Biochemist: What stands out on this face of the target, the RteC protein from Prevotellaceae, is an aspartate on a helix rich in greasy side chains. The binder is a 91-residue minibinder.
Target sequence: MSNKRDLKRTINYICSDLFAECIAASLYSGEPDQENVKALLASILNIHTNYICRISHPEPGVEKKLYFKNLIKNFNKDVSEVIDQINAMQ
Starting binder sequence: MIEKIFEIVFSILELLYGRAREDDDLKEYVEEFGDKVNDGIGKIIERYRKASDNDEDDTDDVYKEFLAEIVEVLRSFFRKFFEAMEKAIDD

Computed backbone of the complex, before any changes:
Amino acid sequence: MSNKRDLKRTINYICSDLFAECIAASLYSGEPDQENVKALLASILNIHTNYICRISHPEPGVEKKLYFKNLIKNFNKDVSEVIDQINAMQ
Amino acid sequence: MIEKIFEIVFSILELLYGRAREDDDLKEYVEEFGDKVNDGIGKIIERYRKASDNDEDDTDDVYKEFLAEIVEVLRSFFRKFFEAMEKAIDD
């Protein structure tokens, strides 16, 4: 089972890749909506801060295996929604 | 075309700088990386202009390779930024 450090590293990589994909999509589209691009980048920053903070400061009173299982599930869902929005830029 | 790339890069740096506002170390980090990203992209643009001057092929493939190189410079910066952000949150 991966530790907290490995999970944080994975989140860092995924968020950086989402940033790069968002920018690539905007550059390839030729007519990017600046406000939409900024809003999507801000969403990625919010996702990163939110999940890193939850890993570093787990909520007390929740069983740890369940806490991290749900956290990973929710992170993957948020990532999928960002990917859908990046694809919609095309 | 090239102006749009710089507009997007400046918009990204402004967003990251705003997010770093409460952390002086992270803010300084964004400023230092911003300068290096600007320099790296400038060198890529100069190489693209020189290649275009020597060859009149203005194909989508040449342009796509140029954009991919710019995106990779930005990806490298983003990886370092998110690592710094993680450390700032942990402290």
């Amino acid at each position: 089972m991966s530790n907290k450090r490995d999970l944080k590293r994975t989140i860092n990589y995924i968020c950086s890749d989402l940033f790069a994909e968002c920018i690539a999509a905007s550059l390839y589209s030729g007519e990017p909506d600046q406000e939409n691009v900024k809003a999507l980048l801000a969403s990625i920053l919010n996702i990163h801060t939110n999940y890193i903070c939850r890993i570093s400061h787990p909520e007390p009173g929740v069983e740890k295996k369940l806490y991290f299982k749900n956290l990973i599930k929710n992170f993957n869902k948020d990532v999928s929604e960002v990917i859908d929005q990046i694809n919609a830029m095309q | 075309m090239i102006e749009k790339i710089f507009e997007i890069v400046f918009s990204i740096l402004e967003l990251l700088y705003g997010r770093a506002r409460e952390d002086d170390d992270l803010k300084e980090y964004v400023e230092e990386f911003g300068d290096k990203v600007n320099d790296g992209i400038g060198k890529i643009i100069e190489r693209y202009r020189k290649a275009s001057d020597n060859d009149e092929d203005d194909t989508d493939d040449v342009y796509k390779e140029f954009l991919a190189e710019i995106v990779e410079v930005l990806r490298s910066f983003f990886r370092k930024f998110f690592e710094a952000m993680e450390k700032a949150i942990d402290d």
That aspartate is the target's D17. What does the starting design set against it?

Structural biologist: Two arginines on the binder's third helix, R75 and R79, each form a salt bridge with D17, and R75 also pairs with the target's E21. Around them, the binder's first and third helices lie across a mostly greasy groove that includes the target's F19, I23, L27 and L45. Near one end the surface turns more polar, with the target's K8, N12, H48 and S56. The structures are computed, and every effect on binding described here rests on a calculated judgement of the interface, not on a measurement.

Biochemist: Take E7->T/S11->I/V71->T first. On the binder's first helix, E7 and S11 only brush the target's Q34 and K38, respectively. V71, on the third helix, sits against the target's A24. What happens?

Structural biologist: There is no clear predicted change, so the starting design remains the current lead. T7 now rests on the target's Q34, and I11 covers both Q34 and K38, while T71 merely grazes A20 and A24. Firmer contact from the first helix may offset the looser fit at 71.

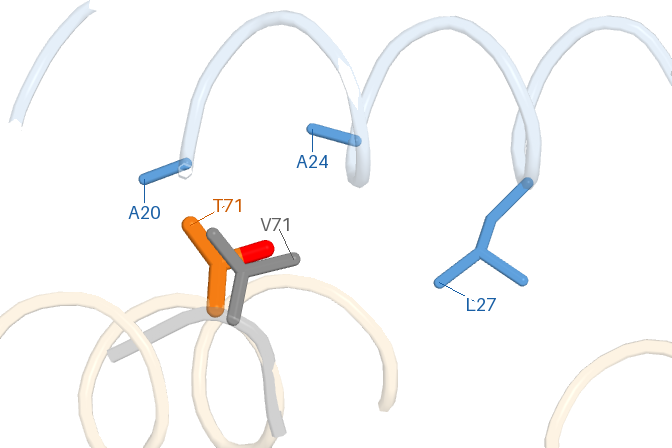
Close-up of V71->T near the target's A20, A24 and L27, with the old side chain in gray, the new one in orange and the target's residues in blue. These views use one predicted model apiece and draw its polar contacts as dashes; the text follows the consensus of the predictions, so the two can differ.

Biochemist: Next is L15->G/F78->Y. L15, on the first helix, lies against the target's L41, A42 and L45. F78, on the third, touches the target's S16, F19, A20 and I23.

Structural biologist: This variant takes a large predicted loss and is dropped. G15 has no steady contact with the target, and Y78 keeps S16, F19 and I23 but not A20. The binder's M85 also loses the target's H48. Glycine has no side chain to cover the greasy patch that L15 covered, which probably hurts, but the pair doesn't show how much each substitution costs.

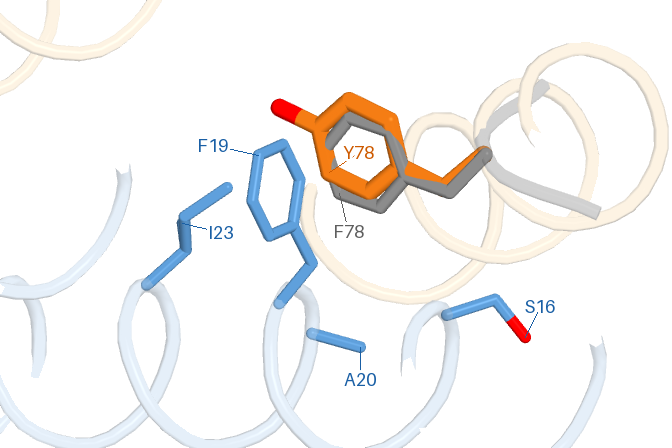
Close-up of F78->Y beside the target's S16, F19, A20 and I23.

Biochemist: Now a single substitution, I89->L. I89 sits near the end of the third helix, against the target's T49, I52 and C53.

Structural biologist: The predicted binding is essentially level, and the lead doesn't change. L89 touches the same three target residues, and the binder's E14 gains a salt bridge with the target's K38. Leucine and isoleucine are similar in size and greasiness, so a small effect is reasonable.

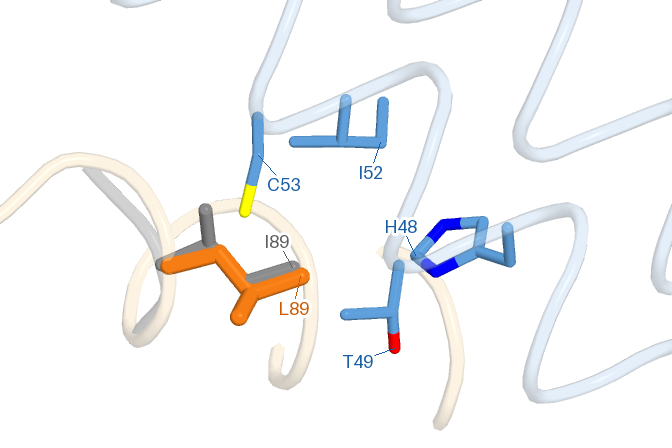
Close-up of I89->L with the target's H48, T49, I52 and C53.

Biochemist: And F82->R? F82 is a broad contact on the third helix, reaching the target's N12, C15, S16, F19, L45 and H48.

Structural biologist: A large predicted loss follows, so F82 stays. The model can't place R82 with any certainty. Since this is the only substitution, the loss belongs to it. The likely reason is that a charged side chain suits this largely greasy pocket poorly.

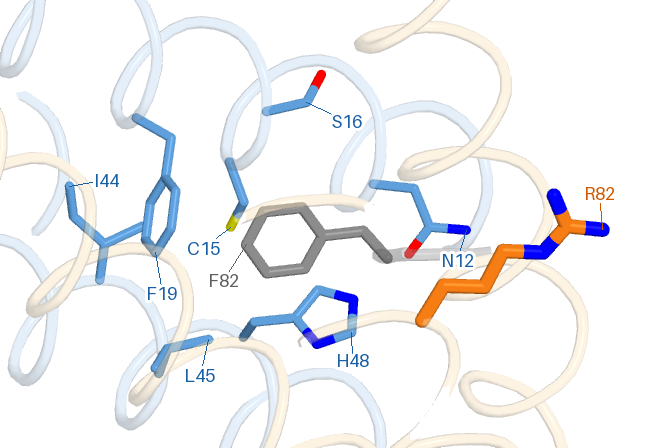
Close-up of F82->R, laid onto the earlier design's pose, with the target's N12, C15, S16, F19, I44, L45 and H48.

Biochemist: The next variant is S11->I/L74->F/F78->M. S11 brushes the target's K38, L74 rests on I23, and F78 covers S16, F19, A20 and I23.

Structural biologist: This one brings a plain predicted gain and becomes the current lead. I11 reaches the target's Q34 and K38, F74 stays on I23, and M78 keeps S16 and F19. Contacts shift elsewhere too: the binder's I12 gains F19, E14 pairs with K38, and L15 trades L45 for K38, while L16 and F82 both let go of F19. The added greasy surface at 11 may help, but the same substitution sits in the first variant, which is level, so the credit can't be assigned.

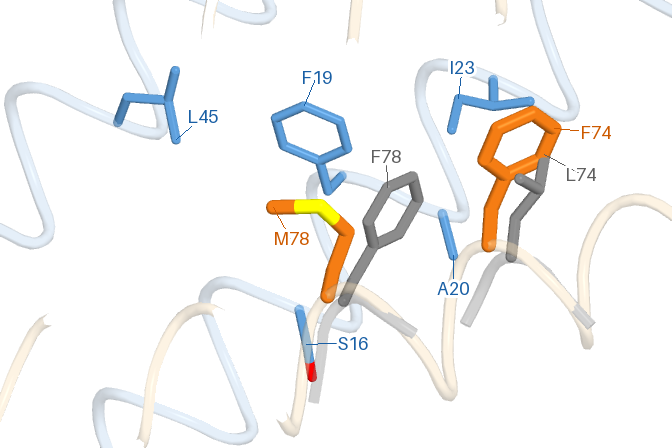
Close-up of F78->M/L74->F with the target's S16, F19, A20, I23 and L45.

Biochemist: From that lead, consider L16->F/R75->E/D90->E. L16 touches the target's L45. R75 pairs with D17 and E21 and lies on A20. D90, near the end of the third helix, has a salt bridge with the target's K8 and a hydrogen bond to S56.

Structural biologist: It shows a predicted loss and isn't carried forward. F16 moves to the target's F19, and the binder's F82 regains F19 as well. E90 keeps the salt bridge with K8 but not the bond to S56. E75 still lies on A20, yet it now sits close to D17 with the same negative charge. That repulsion is a likely contributor, though the three substitutions aren't separated.

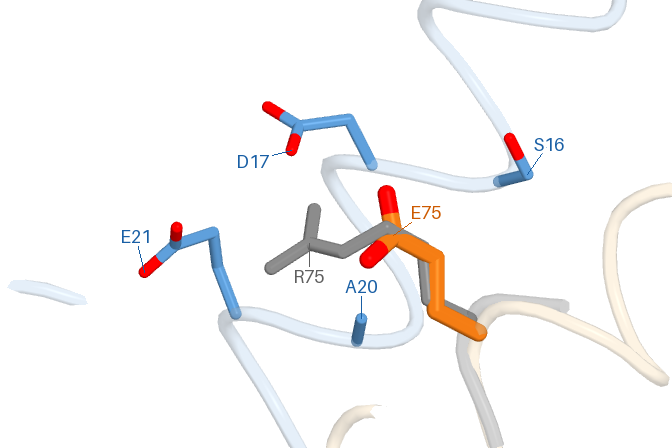
Close-up of R75->E with the target's S16, D17, A20 and E21.

Biochemist: What about V71->T/D90->S/D91->R? In the current lead V71 touches the target's A20 and A24, and D90 still holds K8 and S56. D91, in the loop at the end of the chain, has no steady contact.

Structural biologist: Predicted binding hardly moves, so the lead stands. T71 keeps only A20, S90 hydrogen-bonds to the target's K8 and S56, and R91 just skims H57. Serine gives up the charge at 90 but stays polar, which may be enough there.

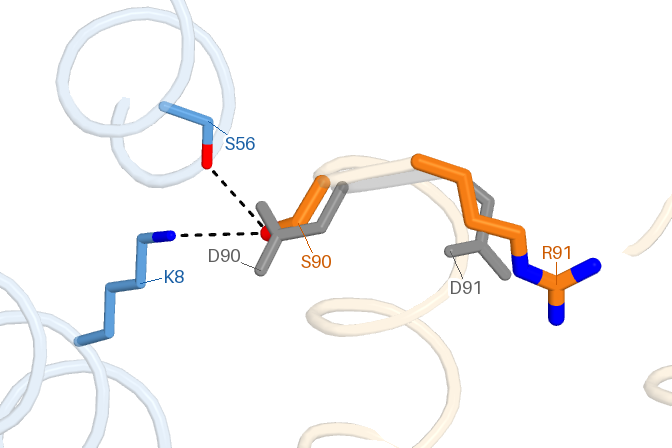
Close-up of D90->S/D91->R with the target's K8 and S56.

Biochemist: Then L67->A/F82->M/I89->V, all on the third helix. L67 covers the target's L27 and Y28. F82 now touches N12, C15, S16, L45 and H48, and I89 touches T49, I52 and C53.

Structural biologist: This variant is about even with the lead in the predictions, and it isn't adopted. A67 still meets L27 and Y28, M82 keeps all five of its target residues, and V89 gives up only T49. Elsewhere, the binder's K4 and Y63 gain hydrogen bonds to the target's backbone at S29 and L27, respectively. L15 swaps K38 for L45, and I8 loses I23. All three new side chains are still greasy, which probably limits the damage.

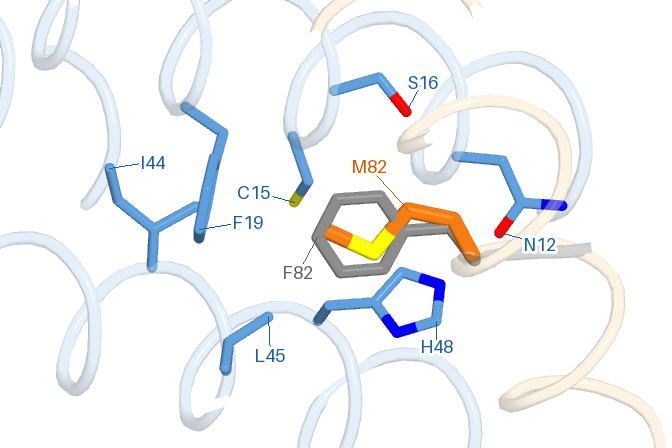
Close-up of F82->M with the target's N12, C15, S16, F19, I44, L45 and H48.

Biochemist: Position 89 comes up again in I5->V/I89->L. I5, on the first helix, only skims the target's L27, while I89 has the same three partners as before.

Structural biologist: Again there is no clear predicted difference, and the lead is kept. V5 still skims L27. L89 holds T49, I52 and C53, and its backbone adds a hydrogen bond to the target's H57. Both substitutions exchange one greasy side chain for another of similar size, in keeping with the flat result.

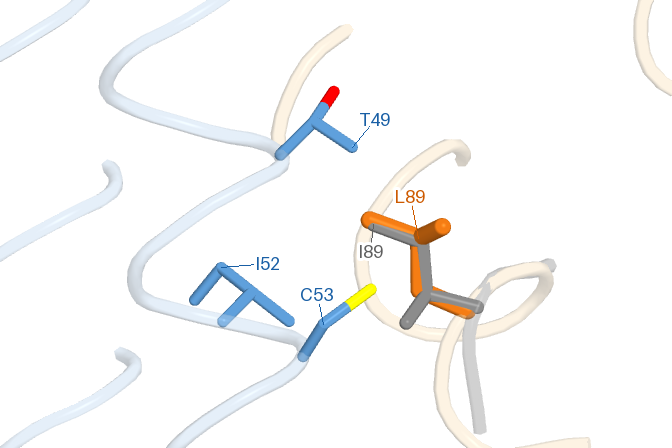
Close-up of I89->L with the target's T49, I52 and C53.

Biochemist: Now M85->N on its own. M85 sits on the third helix against the target's H48.

Structural biologist: Here the predictions show a plain gain, and this variant becomes the current lead. N85 stays against H48 and adds hydrogen bonds to the target's H48 and T49. The binder's F82 regains F19, while R19 loses its hydrogen bond to N46. With one substitution made, the gain traces to N85, probably because a polar side chain suits these polar neighbours better than methionine does.

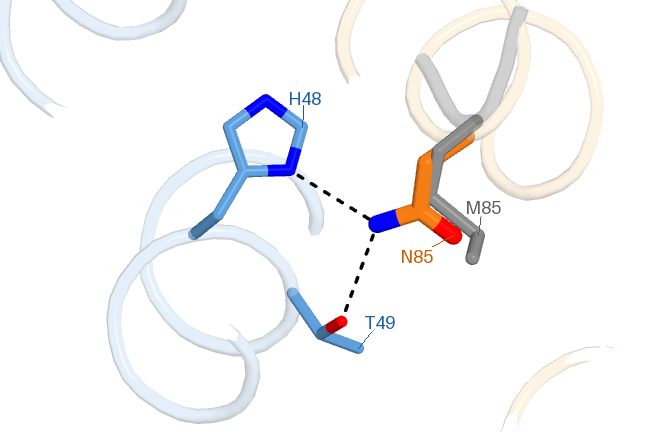
Close-up of M85->N with the target's H48 and T49.

Biochemist: Building on that, E14->R/R75->H/E86->D changes three charged positions. E14, on the first helix, pairs with the target's K38. R75 pairs with D17 and touches A20. E86, on the third helix, lies on K8 and I52 and hydrogen-bonds to N12.

Structural biologist: The result is a predicted loss, and the lead doesn't change. R14 finds no steady partner; it carries the same charge as K38, a plausible part of the problem. H75 touches the target's S16 and A20 and hydrogen-bonds to D17. D86 has a salt bridge with K8, keeps N12 and stays on I52. Around them, the binder's E7 gains Q34, R19 gains N46 and I70 gains L27, while I8 loses I23, V71 loses A20 and R79 loses Y13. The trio can't say which substitution matters most.

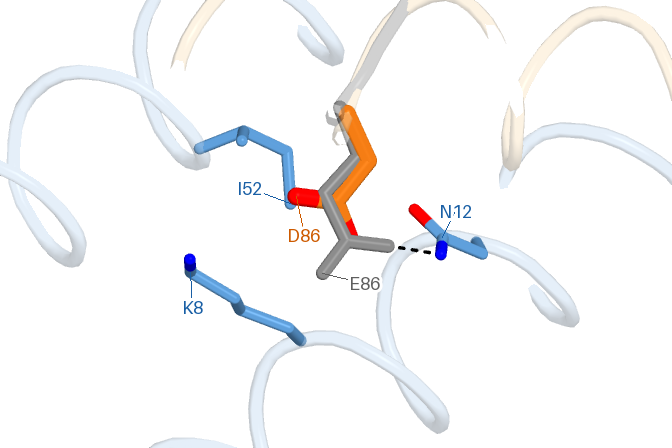
Close-up of E86->D with the target's K8, N12 and I52.

Biochemist: So test E86->D alone, with the same starting contacts to the target's K8, I52 and N12.

Structural biologist: It still gives a predicted loss, so E86 stays. D86 keeps its hydrogen bond to N12, lies on I52 and even forms a salt bridge with K8. The binder's R19 gains N46, and F82 loses F19. The contacts at 86 don't explain the drop, but the substitution itself is clearly unfavorable in the model.

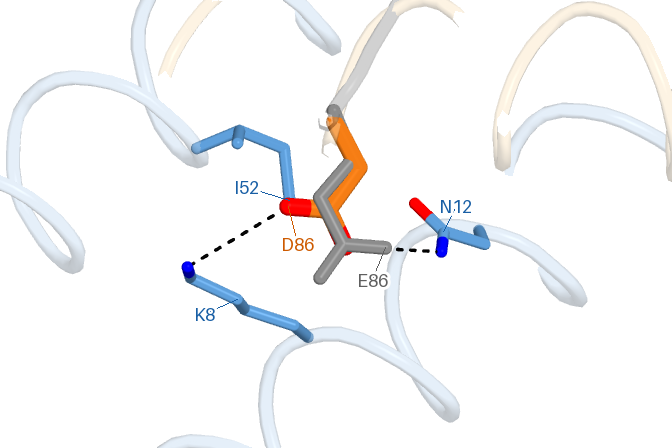
Close-up of E86->D as a single substitution, with the target's K8, N12 and I52.

Biochemist: On the first helix, I8->N/I12->T puts polar side chains at two greasy positions. I8 rests on the target's I23 and L27, and I12 on F19 and I23.

Structural biologist: The pair earns a plain predicted gain and becomes the current lead. N8 keeps only I23 and T12 only F19. The binder's I5 now settles on L27, while F82 loses F19 again. Fewer greasy contacts wouldn't suggest an improvement, so the contact picture leaves this one unexplained, and the pair doesn't show which substitution helps.

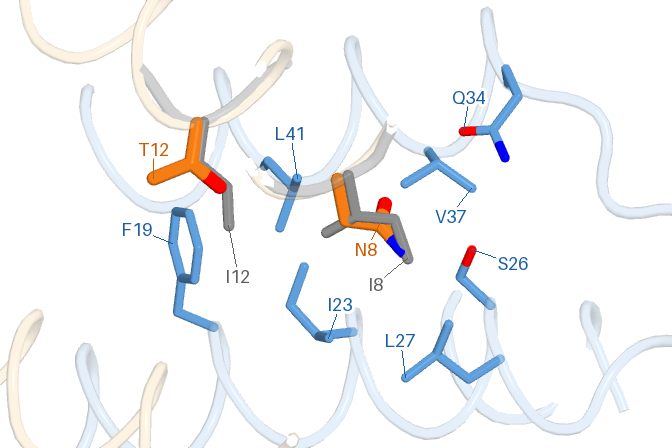
Close-up of I8->N/I12->T with the target's F19, I23, S26, L27, Q34, V37 and L41.

Biochemist: With that lead, V71->T/D90->S returns without the change at 91. V71 touches the target's A20 and A24, and D90 has its salt bridge with K8 and hydrogen bond to S56.

Structural biologist: Predicted binding is unchanged to any meaningful degree, and the lead remains. T71 keeps both alanines, S90 hydrogen-bonds to K8 and S56, and the backbone of F82 gains a hydrogen bond to the target's H48. Threonine is close to valine in size, which fits its easy acceptance at 71.

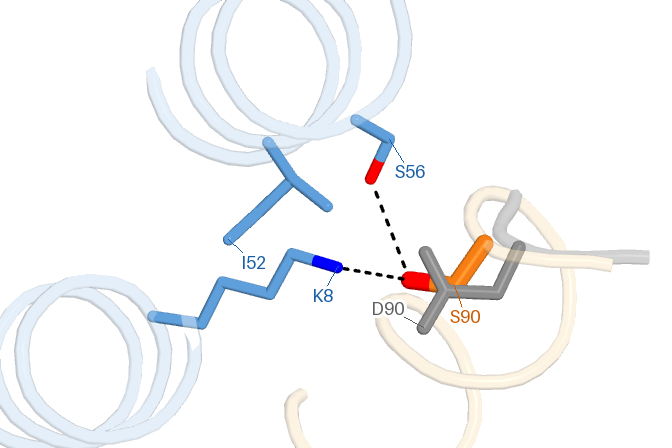
Close-up of D90->S with the target's K8, I52 and S56.

Biochemist: Next, M1->L/I70->V/E86->D. M1, in the loop at the start of the chain, rests on the target's L27. I70, on the third helix, barely reaches L27, and E86 has its usual contacts with K8, I52 and N12.

Structural biologist: The predicted loss is large, and the variant is set aside. L1 has no steady contact, V70 still only brushes L27, and D86 keeps its earlier partners while adding a salt bridge with K8. E86->D is unfavorable by itself, and the lost greasy contact at position 1 may add to it, but this set doesn't prove that.

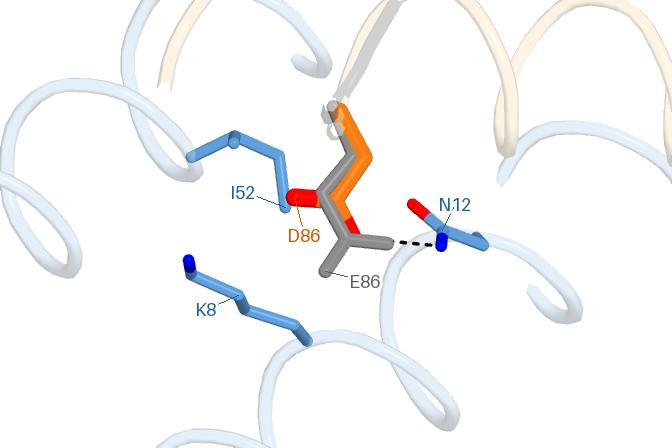
Close-up of E86->D from the triple variant, with the target's K8, N12 and I52.

Biochemist: And K64->R/L67->I, both on the third helix? K64 has no steady target contact, and L67 covers the target's L27 and Y28.

Structural biologist: The predictions call it a tie, so the lead holds. R64 lightly touches Y28, and I67 keeps L27 and Y28. Each substitution preserves the character of the side chain, positive at 64 and greasy at 67, which fits the small effect.

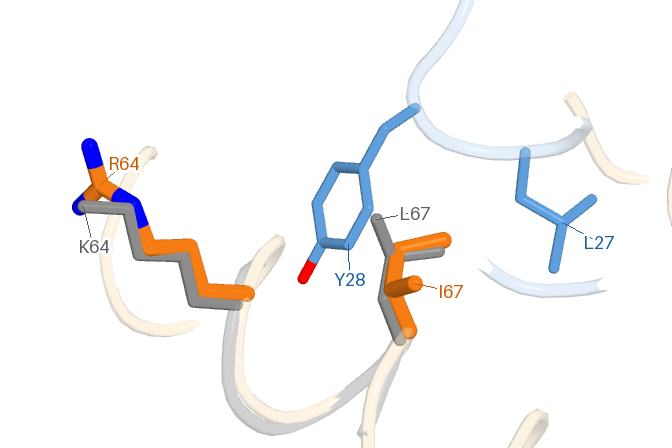
Close-up of L67->I/K64->R with the target's L27 and Y28.

Biochemist: Now E14->Y/V71->K/M78->K. E14 pairs with the target's K38, V71 sits on A20 and A24, and M78 touches S16 and F19.

Structural biologist: It suffers a large predicted loss and is rejected. None of the three new side chains settles into a reliable position in the model. Two lysines bring charge to spots where greasy side chains had been, a likely cause, though E14's lost salt bridge could matter too.

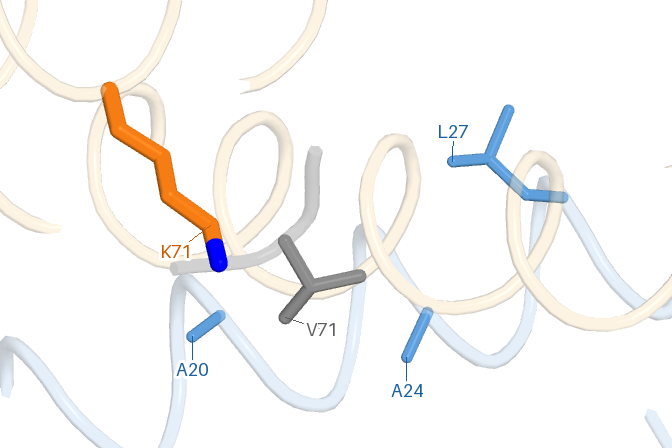
Close-up of V71->K, laid onto the earlier design's pose, with the target's A20, A24 and L27.

Biochemist: That is the last variant. Which design stands at the end?

Structural biologist: The one set by I8->N/I12->T. It also carries S11->I, L74->F, F78->M and M85->N, and its predicted binding is far better than the starting design's.
Final binder sequence: MIEKIFENVFITLELLYGRAREDDDLKEYVEEFGDKVNDGIGKIIERYRKASDNDEDDTDDVYKEFLAEIVEVFRSFMRKFFEANEKAIDD

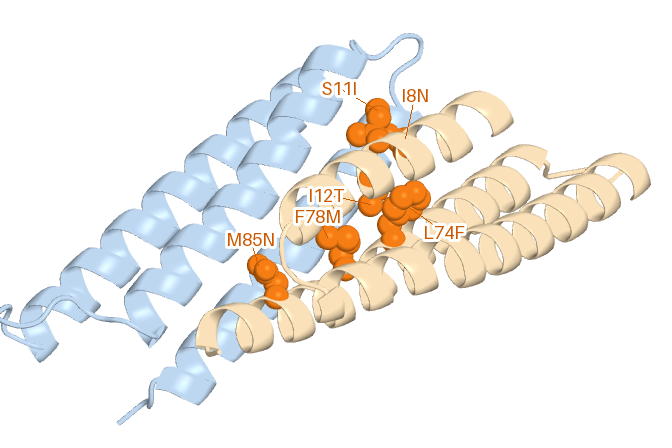
The whole final complex, with the target in pale blue, the binder in pale orange and the side chains that differ from the start as orange spheres.

Biochemist: What, then, does this target want from a binder?

Structural biologist: The predictions favor a greasy core on the third helix. Position 82 needs a greasy side chain for the pocket around the target's C15 and L45: arginine fails there alone, while methionine is tolerated in company. Position 78 also seems to want one beside F19, with methionine part of a gain and lysine part of a large loss. At 71, valine or threonine suits the target's small alanines, and lysine appears only in a losing set. Positions 67 and 89 accept several greasy side chains.

Polar positions are more exacting. Asparagine at 85 is favored beside the target's H48 and T49, and glutamate at 86 is preferred to aspartate, for reasons the contacts don't reveal. Arginine at 75 matches D17; glutamate and histidine there occur only in losing sets, so the case for arginine is suggestive. The same caution applies to glutamate at 14, facing K38. Position 90 tolerates serine in place of aspartate.

On the first helix, a greasy residue at 15 looks useful, while asparagine at 8 and threonine at 12 are favored as a pair. Above all, avoid placing charge in the greasy groove or setting like charges against each other.